# Substitutions in a minibinder against a Sphaerobacter XRE-family regulator

The target was an XRE-family transcriptional regulator from Sphaerobacter, or possibly one domain of it: MGERGESYREAVGATIRGLRLTRGWSLRDLSQASGISVPYLSEIERGRKDPSGAVLAQLAEALDLSLGALLCEIGRAIDASYTPDGAMSARQELRAALEGLPEEDVAEVARFARYLRWRREQDSG

The starting design was a minibinder of 67 residues: MSKEKRELKKRILEIFRENREKLISVSDEDPQDVIDLFEAFLESDSEEDNDIGINFFTELIIKAALS

Structure prediction before any mutation:
């Protein structure tokens, strides 16, 4: 239970640290740009704090990103570490399986997917 | 901040100054980030920031003592 919350906070922290280091910035530099204290930034980067949306917006602005762009980077970090155990895993496996297939075979998979969607609409309808 | 916390903070600061290289070397953080955090801790008046600093550097001191 706490492991998944730690994974999310670790992804947020790693993303912020990576963006900061890519700019060659110290914690002091990011602190001055964001108005967030060095100790608090350190806690965020270490995955010890779950920053609010407002704090994330301040960080995005300091890093010259829209909040949406920052959230996308965080999402990419989460996906990179994701070990799927359900529906998302199945979608990833499908994507990987399709990657090397000829277009004709991809089209066949697409036709079957459309059939399944149609079938579900028939049952709910 | 309580008198007990001020005294603990003073002792942590003394230990770090006397063991700078050792404490930086056992940390998982980049050396410059540890230095930035120490300098911010030294100057901090915020109760939250002081608690963060006390926790971080106490853990670091314990880690060094066990290494």
């Amino acid at each position: 239970m706490g492991e998944r919350g730690e994974s999310y906070r670790e992804a947020v922290g790693a993303t912020i640290r990576g963006l900061r280091l890519t700019r060659g910035w110290s914690l002091r530099d990011l602190s001055q740009a964001s108005g967030i204290s060095v100790p608090y930034l350190s806690e965020i980067e270490r995955g010890r704090k779950d920053p609010s949306g407002a704090v994330l917006a301040q960080l995005a602005e300091a890093l010259d990103l829209s909040l949406g762009a920052l959230l996308c980077e965080i999402g990419r970090a989460i996906d990179a570490s994701y070990t799927p155990d359900g529906a998302m895993s199945a979608r990833q496996e499908l994507r990987a399986a399709l990657e090397g297939l000829p277009e004709e075979d991809v089209a066949e998979v697409a036709r079957f997917a459309r059939y399944l969607r149609w079938r579900r609409e028939q049952d709910s309808g | 901040m309580s008198k007990e916390k001020r005294e603990l903070k003073k002792r942590i600061l003394e230990i770090f100054r006397e063991n700078r290289e050792k404490l930086i070397s056992v940390s998982d953080e980049d050396p410059q980030d540890v230095i930035d955090l120490f300098e911010a801790f030294l100057e901090s008046d915020s109760e939250e920031d002081n608690d963060i600093g006390i926790n971080f550097f106490t853990e670091l001191i314990i880690k060094a003592a066990l290494s």

The site on the target was mostly helical and rich in arginine. R17, R20, R28, R46, R48 and K49 supplied positive charge, alongside the acidic E43 and E45. L21, L27, V38, P39 and Y40 offered nonpolar surface, and S26, S37 and S42 offered hydroxyl groups. All structures and binding outcomes here were computed, and none has experimental support.

The starting binder used its second and third helices and the loop before helix 2. Its E29, D33, E39 and E59 paired with target arginines, while its D36 and D49 made hydrogen bonds. Binder L37, A40 and I52 gathered around target P39, binder E48 lay against target Y40, and binder F56 rested on target R46.

## Trial 1: L to R at position 37

Predicted binding deteriorated sharply after L to R at position 37. In helix 2, the leucine had sat against target V38, P39 and S42, whereas the arginine variant could not be placed reliably on the target. A long, charged side chain was probably a poor match for this largely nonpolar patch. The starting design remained the running best.

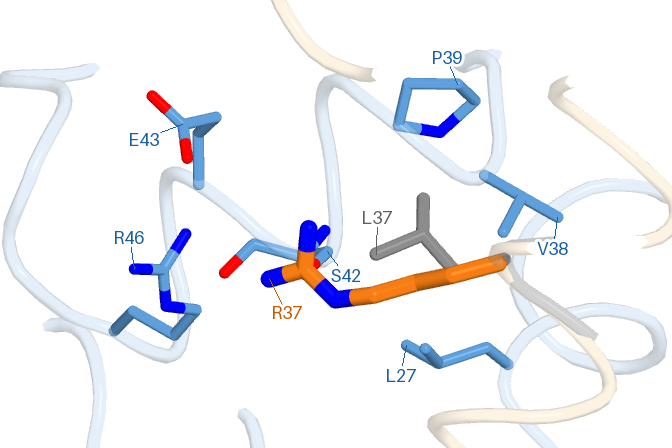
L to R at position 37, overlaid on the earlier pose, with the old side chain gray, the new one orange and target residues, including V38, P39 and S42, blue. The close-ups each come from a single predicted structure, whose polar contacts are dashed; the text goes by what most predictions agree on, which may be fewer bonds.

## Trial 2: L to I at position 13

L to I at position 13 was favorable for modelled binding and gave a new running best. This position lay in helix 1, and neither side chain made lasting contact with the target, so the contacts did not explain the gain. An adjustment in the binder's own packing was one possibility.

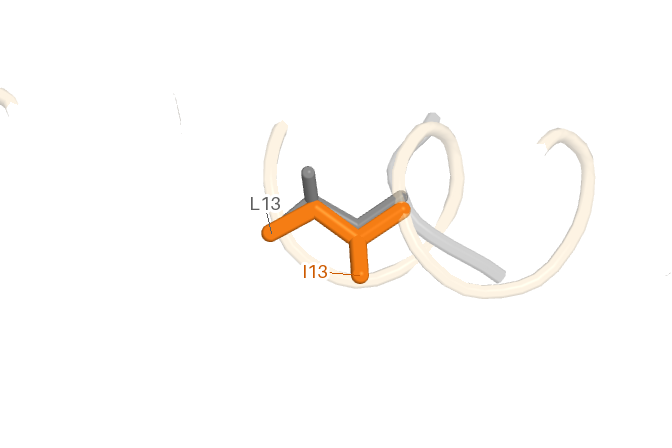
L to I at position 13, with no target residue near enough to draw.

## Trial 3: D to P at position 36

In silico, D to P at position 36 looked like a major downgrade, and it was dropped. The aspartate had hydrogen-bonded to the backbone of target L27 and R28; with proline, no dependable bound arrangement emerged. Proline has no side-chain group to make those bonds, and it may also have distorted helix 2.

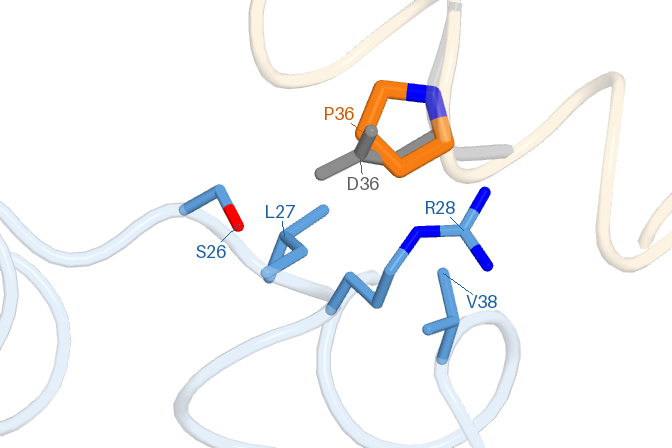
D to P at position 36, overlaid on the earlier pose beside target S26, L27 and R28.

## Trial 4: F to Y at position 38

Computed binding improved after F to Y at position 38, and the tyrosine was carried forward. Neither ring at this helix 2 position engaged the target steadily. Nearby, binder D36 came to rest on target L27, while binder L37 lost touch with target P39. The added hydroxyl may have acted indirectly, by altering how the helix sat.

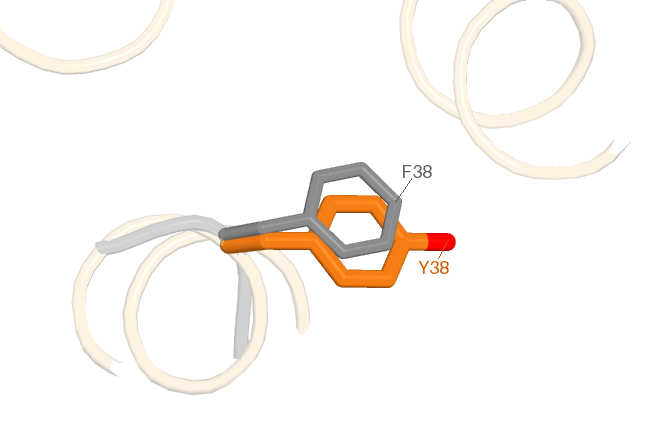
F to Y at position 38, with no target residue within drawing range.

## Trial 5: L to W at position 37

L to W at position 37 was predicted to be strongly unfavorable and was not kept. In the running best, the leucine fitted against target V38 and S42, but the tryptophan variant found no convincing pose. Since a large aromatic fared badly here, as arginine had, I suspect the space had room for little more than leucine.

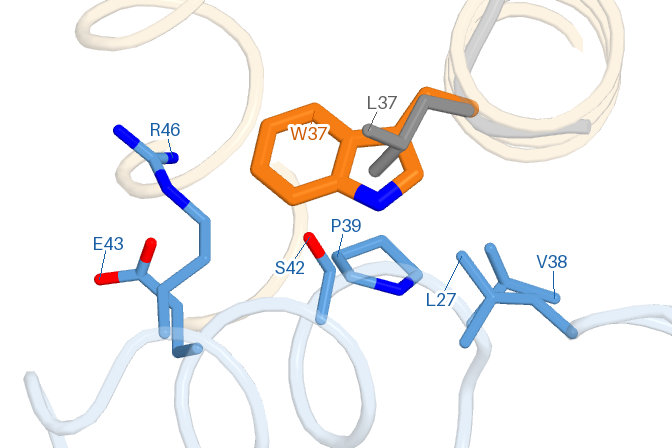
L to W at position 37, among target residues including V38, P39 and S42.

## Trial 6: S to A at position 25

When modelled, S to A at position 25 looked like a wash, leaving the running best unchanged. Neither residue at this helix 1 position had a persistent partner on the target. Alanine generally suits a helix better than serine, but that brought no evident benefit here.

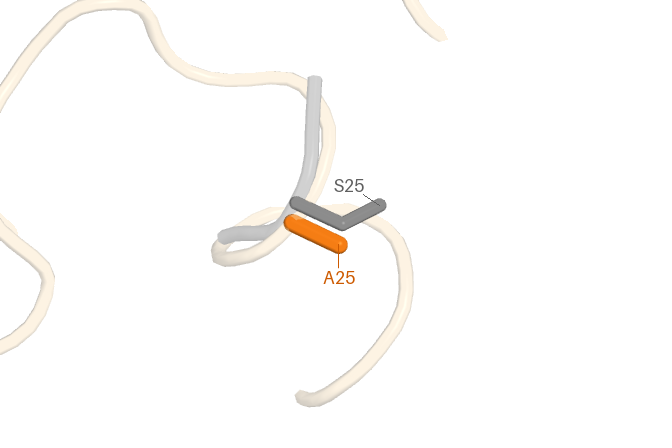
S to A at position 25, with no target residue close enough to show.

## Trial 7: A to W at position 40

Predicted binding deteriorated after A to W at position 40, so the alanine stayed. Its methyl group, on helix 2, had nestled against target V38 and P39. Tryptophan kept those partners and also reached target S37. Meanwhile binder L37 regained target P39, and binder D36 stopped leaning on target L27. The bulky ring may have nudged the helix out of place, outweighing the extra surface it touched.

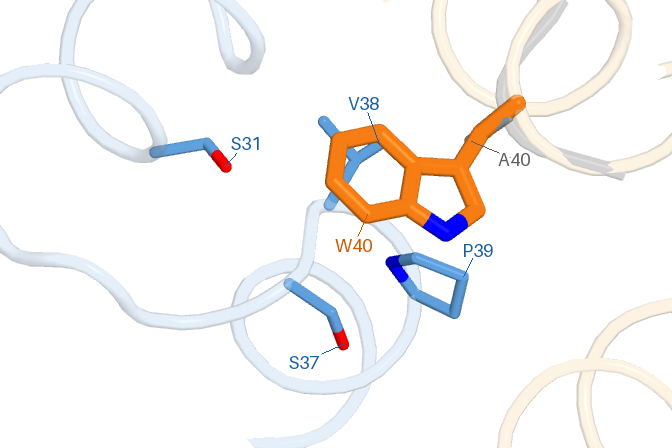
A to W at position 40, beside target S37, V38 and P39.

## Trial 8: I to Y at position 52

I to Y at position 52 was highly unfavorable for computed binding and was discarded. From helix 3, the isoleucine had pressed against target P39 and E43. The tyrosine variant had no trustworthy placement from which to read new contacts, though a long, rigid ring was plausibly too much for this spot.

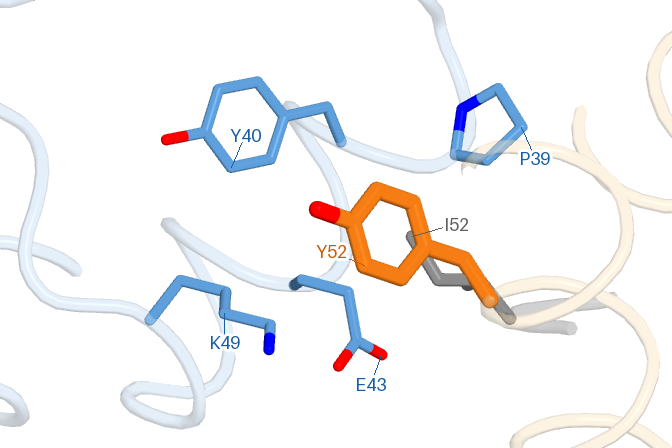
I to Y at position 52, near target P39, Y40, E43 and K49.

## Trial 9: I to S at position 52

In the calculation, I to S at position 52 looked like a severe downgrade, and isoleucine was retained. Serine still touched target E43 and even hydrogen-bonded to it, but no longer reached target P39. Binder E48 also came away from target Y40. Together with the tyrosine result, this suggested a need for a medium-sized nonpolar side chain, which a new hydrogen bond could not replace.

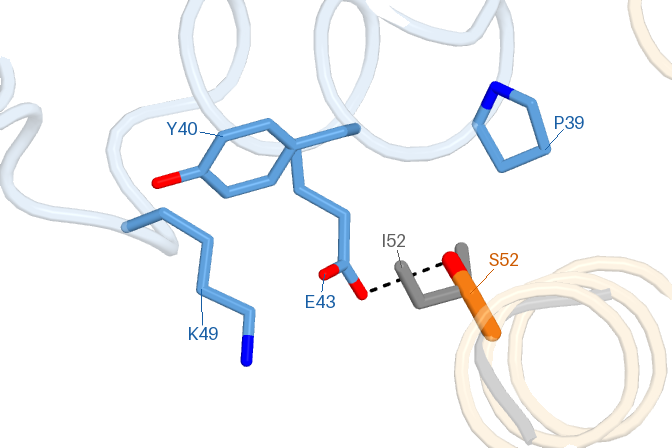
I to S at position 52, shown with target P39, Y40, E43 and K49.

## Trial 10: S to A at position 25, G to L at position 53 and N to D at position 55

With S to A at position 25, G to L at position 53 and N to D at position 55 made together, modelled binding improved, and all three entered the running best. In helix 3, the new L53 reached target P39, where glycine had made no steady contact. Positions 25 and 55 remained without a regular target partner.

Elsewhere, binder E43 gained a salt bridge to target R28, and binder E59 recovered the bridge to target R46 seen in the starting design. Binder D36 ceased packing against target L27, and binder E48 lost a bridge it had by then formed with target K49.

Leucine is a tempting explanation, since it adds nonpolar surface and favors a helix more than glycine does. However, the added negative charge at position 55 could also have suited this basic site. Only the alanine had been tried alone, with little effect, so the credit belonged to the set.

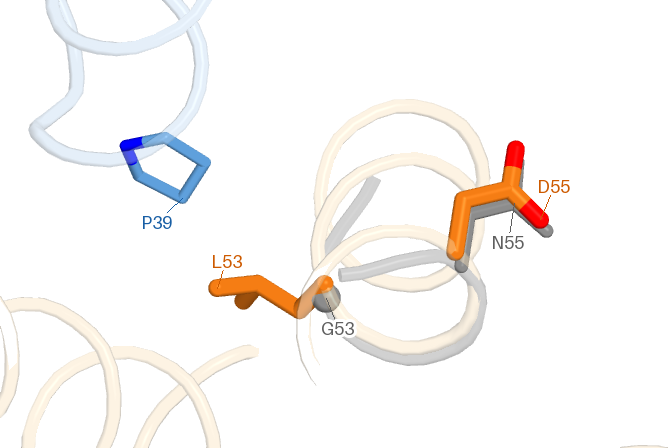
G to L at position 53 and N to D at position 55, with target P39.

## Trial 11: D to P at position 49

D to P at position 49 was very unfavorable for predicted binding and was left behind. The aspartate in helix 3 had hydrogen-bonded to target S37 and lain against P39. Proline lost the bond and only grazed P39. Binder E59 also lost its bridge to target R46, although binder D36 returned to target L27. Losing a polar anchor probably mattered, as might proline's constraint on the backbone.

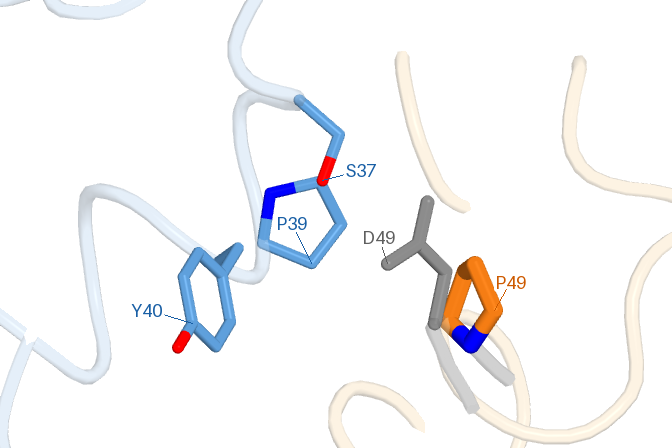
D to P at position 49, next to target S37, P39 and Y40.

## Trial 12: D to N at position 33

Checked in silico, D to N at position 33 looked like a large downgrade and was not adopted. The aspartate in helix 2 had formed salt bridges with target R17 and R20 and touched L27, despite lying near the like charge of target E45. Asparagine kept only the L27 contact. Binder D36 gained packing on target L27 but lost a hydrogen bond to S26, and binder E59 parted from target R46 and R48. Because asparagine is nearly the same size as aspartate, the charge was the likely key, worth more than any relief from repulsion.

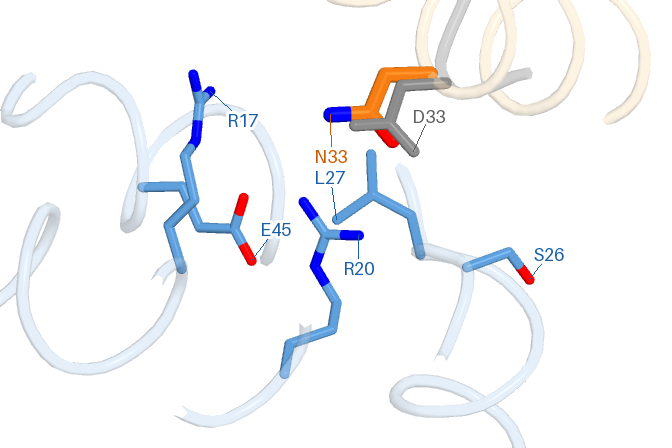
D to N at position 33, with target R17, R20, L27 and E45.

## Trial 13: F to Y at position 56

Expected binding remained comparable after F to Y at position 56, and the running best kept phenylalanine. Either ring lay against target R46 from helix 3. An aromatic face is a good partner for arginine, and the additional hydroxyl apparently neither helped nor interfered.

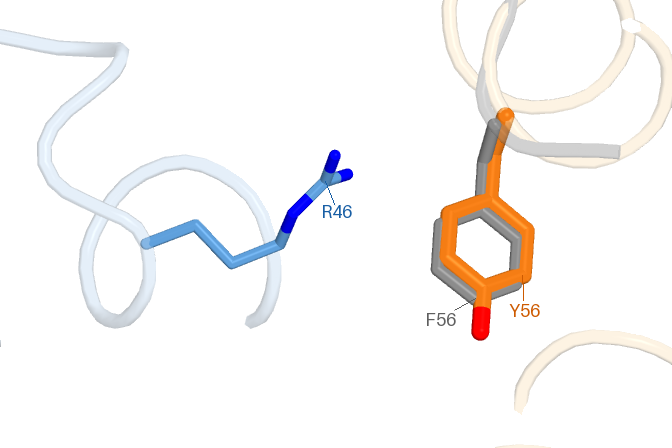
F to Y at position 56, alongside target R46.

## Trial 14: E to D at position 48

E to D at position 48 was unfavorable for modelled binding, so the glutamate stayed. It had rested on target Y40 from helix 3, whereas aspartate held no steady contact with the target. With the charge unchanged, the likeliest cause was the shorter reach of a side chain lacking one methylene group.

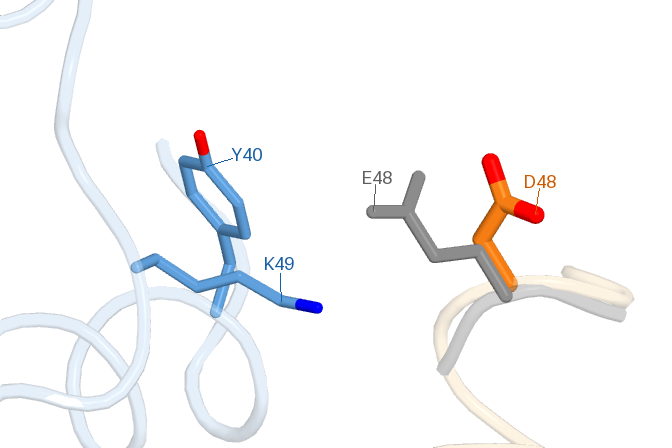
E to D at position 48, near target Y40 and K49.

## Trial 15: D to P at position 30

By prediction, D to P at position 30 was a downgrade, and it was set aside. In the running best, this loop aspartate formed a salt bridge with target R17, which proline merely brushed. The missing charge pair was a reasonable explanation, although a stiffer loop could have contributed.

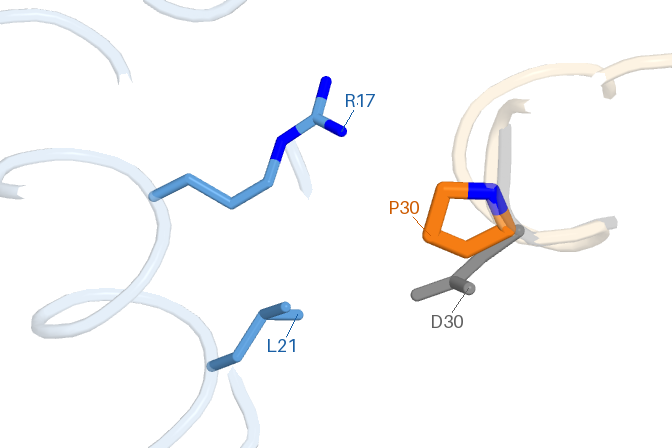
D to P at position 30, beside target R17 and L21.

## Trial 16: E to W at position 48

Computed binding deteriorated greatly after E to W at position 48, and the running best was unchanged. Tryptophan still lay against target Y40, but the salt bridge from binder E43 to target R28 disappeared. Touching Y40 was evidently not enough. Taken with the aspartate result, this suggested that glutamate's combination of length and charge suited the position, though the local contacts did not explain so large a loss.

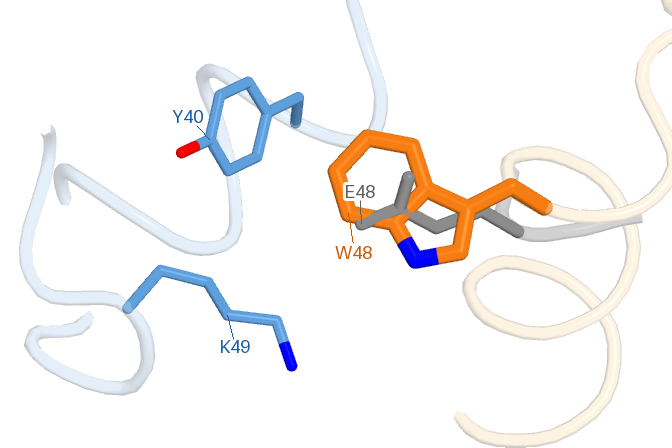
E to W at position 48, shown with target Y40 and K49.

## Trial 17: E to L at position 29, L to I at position 53 and F to M at position 56

The combination of E to L at position 29, L to I at position 53 and F to M at position 56 was strongly unfavorable for predicted binding, and none was kept. In the loop, L29 still touched target R46 but lacked the glutamate's salt bridges to R17 and R46. In helix 3, I53 preserved the contact with target P39, and M56 kept target R46 while adding target E43.

Elsewhere, binder L37 regained target P39, but binder E59 lost its bridges to target R46 and R48. Packing thus survived while charge pairing suffered, which cast suspicion on position 29, but no variant separated the three substitutions.

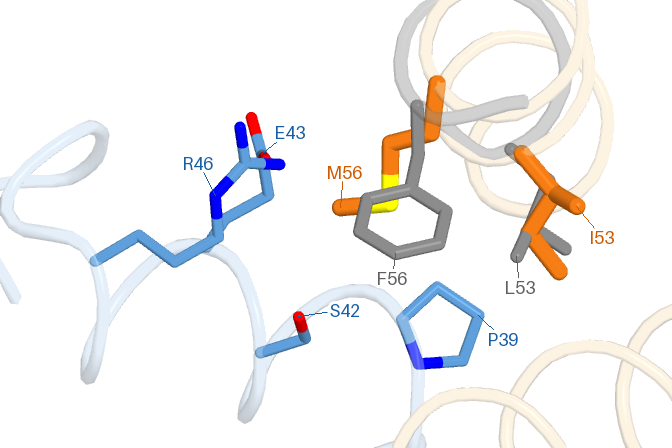
F to M at position 56 and L to I at position 53, with target P39, S42, E43 and R46.

## Trial 18: E to A at position 39

In the model, E to A at position 39 looked like a downgrade, and the glutamate was retained. It had reached from helix 2 to form a salt bridge with target R28, which alanine scarcely contacted. Binder E43 also paired with that arginine, but apparently could not make up for the loss.

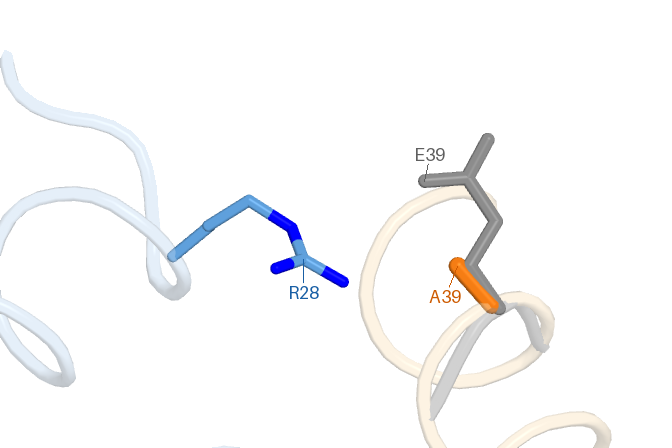
E to A at position 39, next to target R28.

## The final design and what the target wants

The best design overall came from trial 10: MSKEKRELKKRIIEIFRENREKLIAVSDEDPQDVIDLYEAFLESDSEEDNDILIDFFTELIIKAALS

It carried L to I at position 13, S to A at position 25, F to Y at position 38, G to L at position 53 and N to D at position 55. Its predicted binding was far better than that of the starting design, and its interface was modelled with confidence. Of the new side chains, only L53 steadily touched the target.

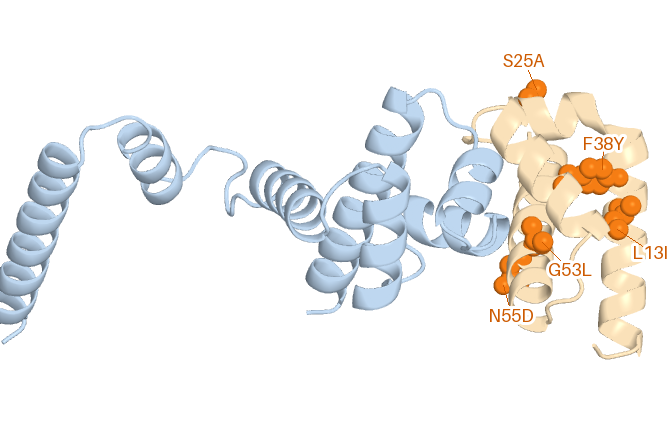
The whole final complex, with the target pale blue, the binder pale orange and side chains that differ from the start as orange spheres.

The predictions favored an acidic binder face matched to the target's arginines. Binder E29, D30 and D33 met target R17, with D33 also reaching R20. Binder E39 and E43 met target R28, and binder E29 and E59 met target R46, with E59 also reaching R48. Every variant that removed one of these charges fared worse, even with a close mimic such as asparagine. Aspartates at binder positions 36 and 49 supplied hydrogen bonds, and glutamate at 48, against target Y40, was preferred to aspartate or tryptophan.

Around target V38 and P39, the predictions favored closely fitted aliphatic side chains: leucine at binder position 37, alanine at 40 and isoleucine at 52, with leucine at 53 as part of a beneficial set. At binder position 56, either phenylalanine or tyrosine served against target R46.

They argued against oversized side chains at binder positions 37, 40 and 52, a small polar one at 52, and proline in place of the aspartates at 30, 36 and 49. They also rewarded conservative substitutions at 13 and 38, so positions without direct target contacts deserved attention too.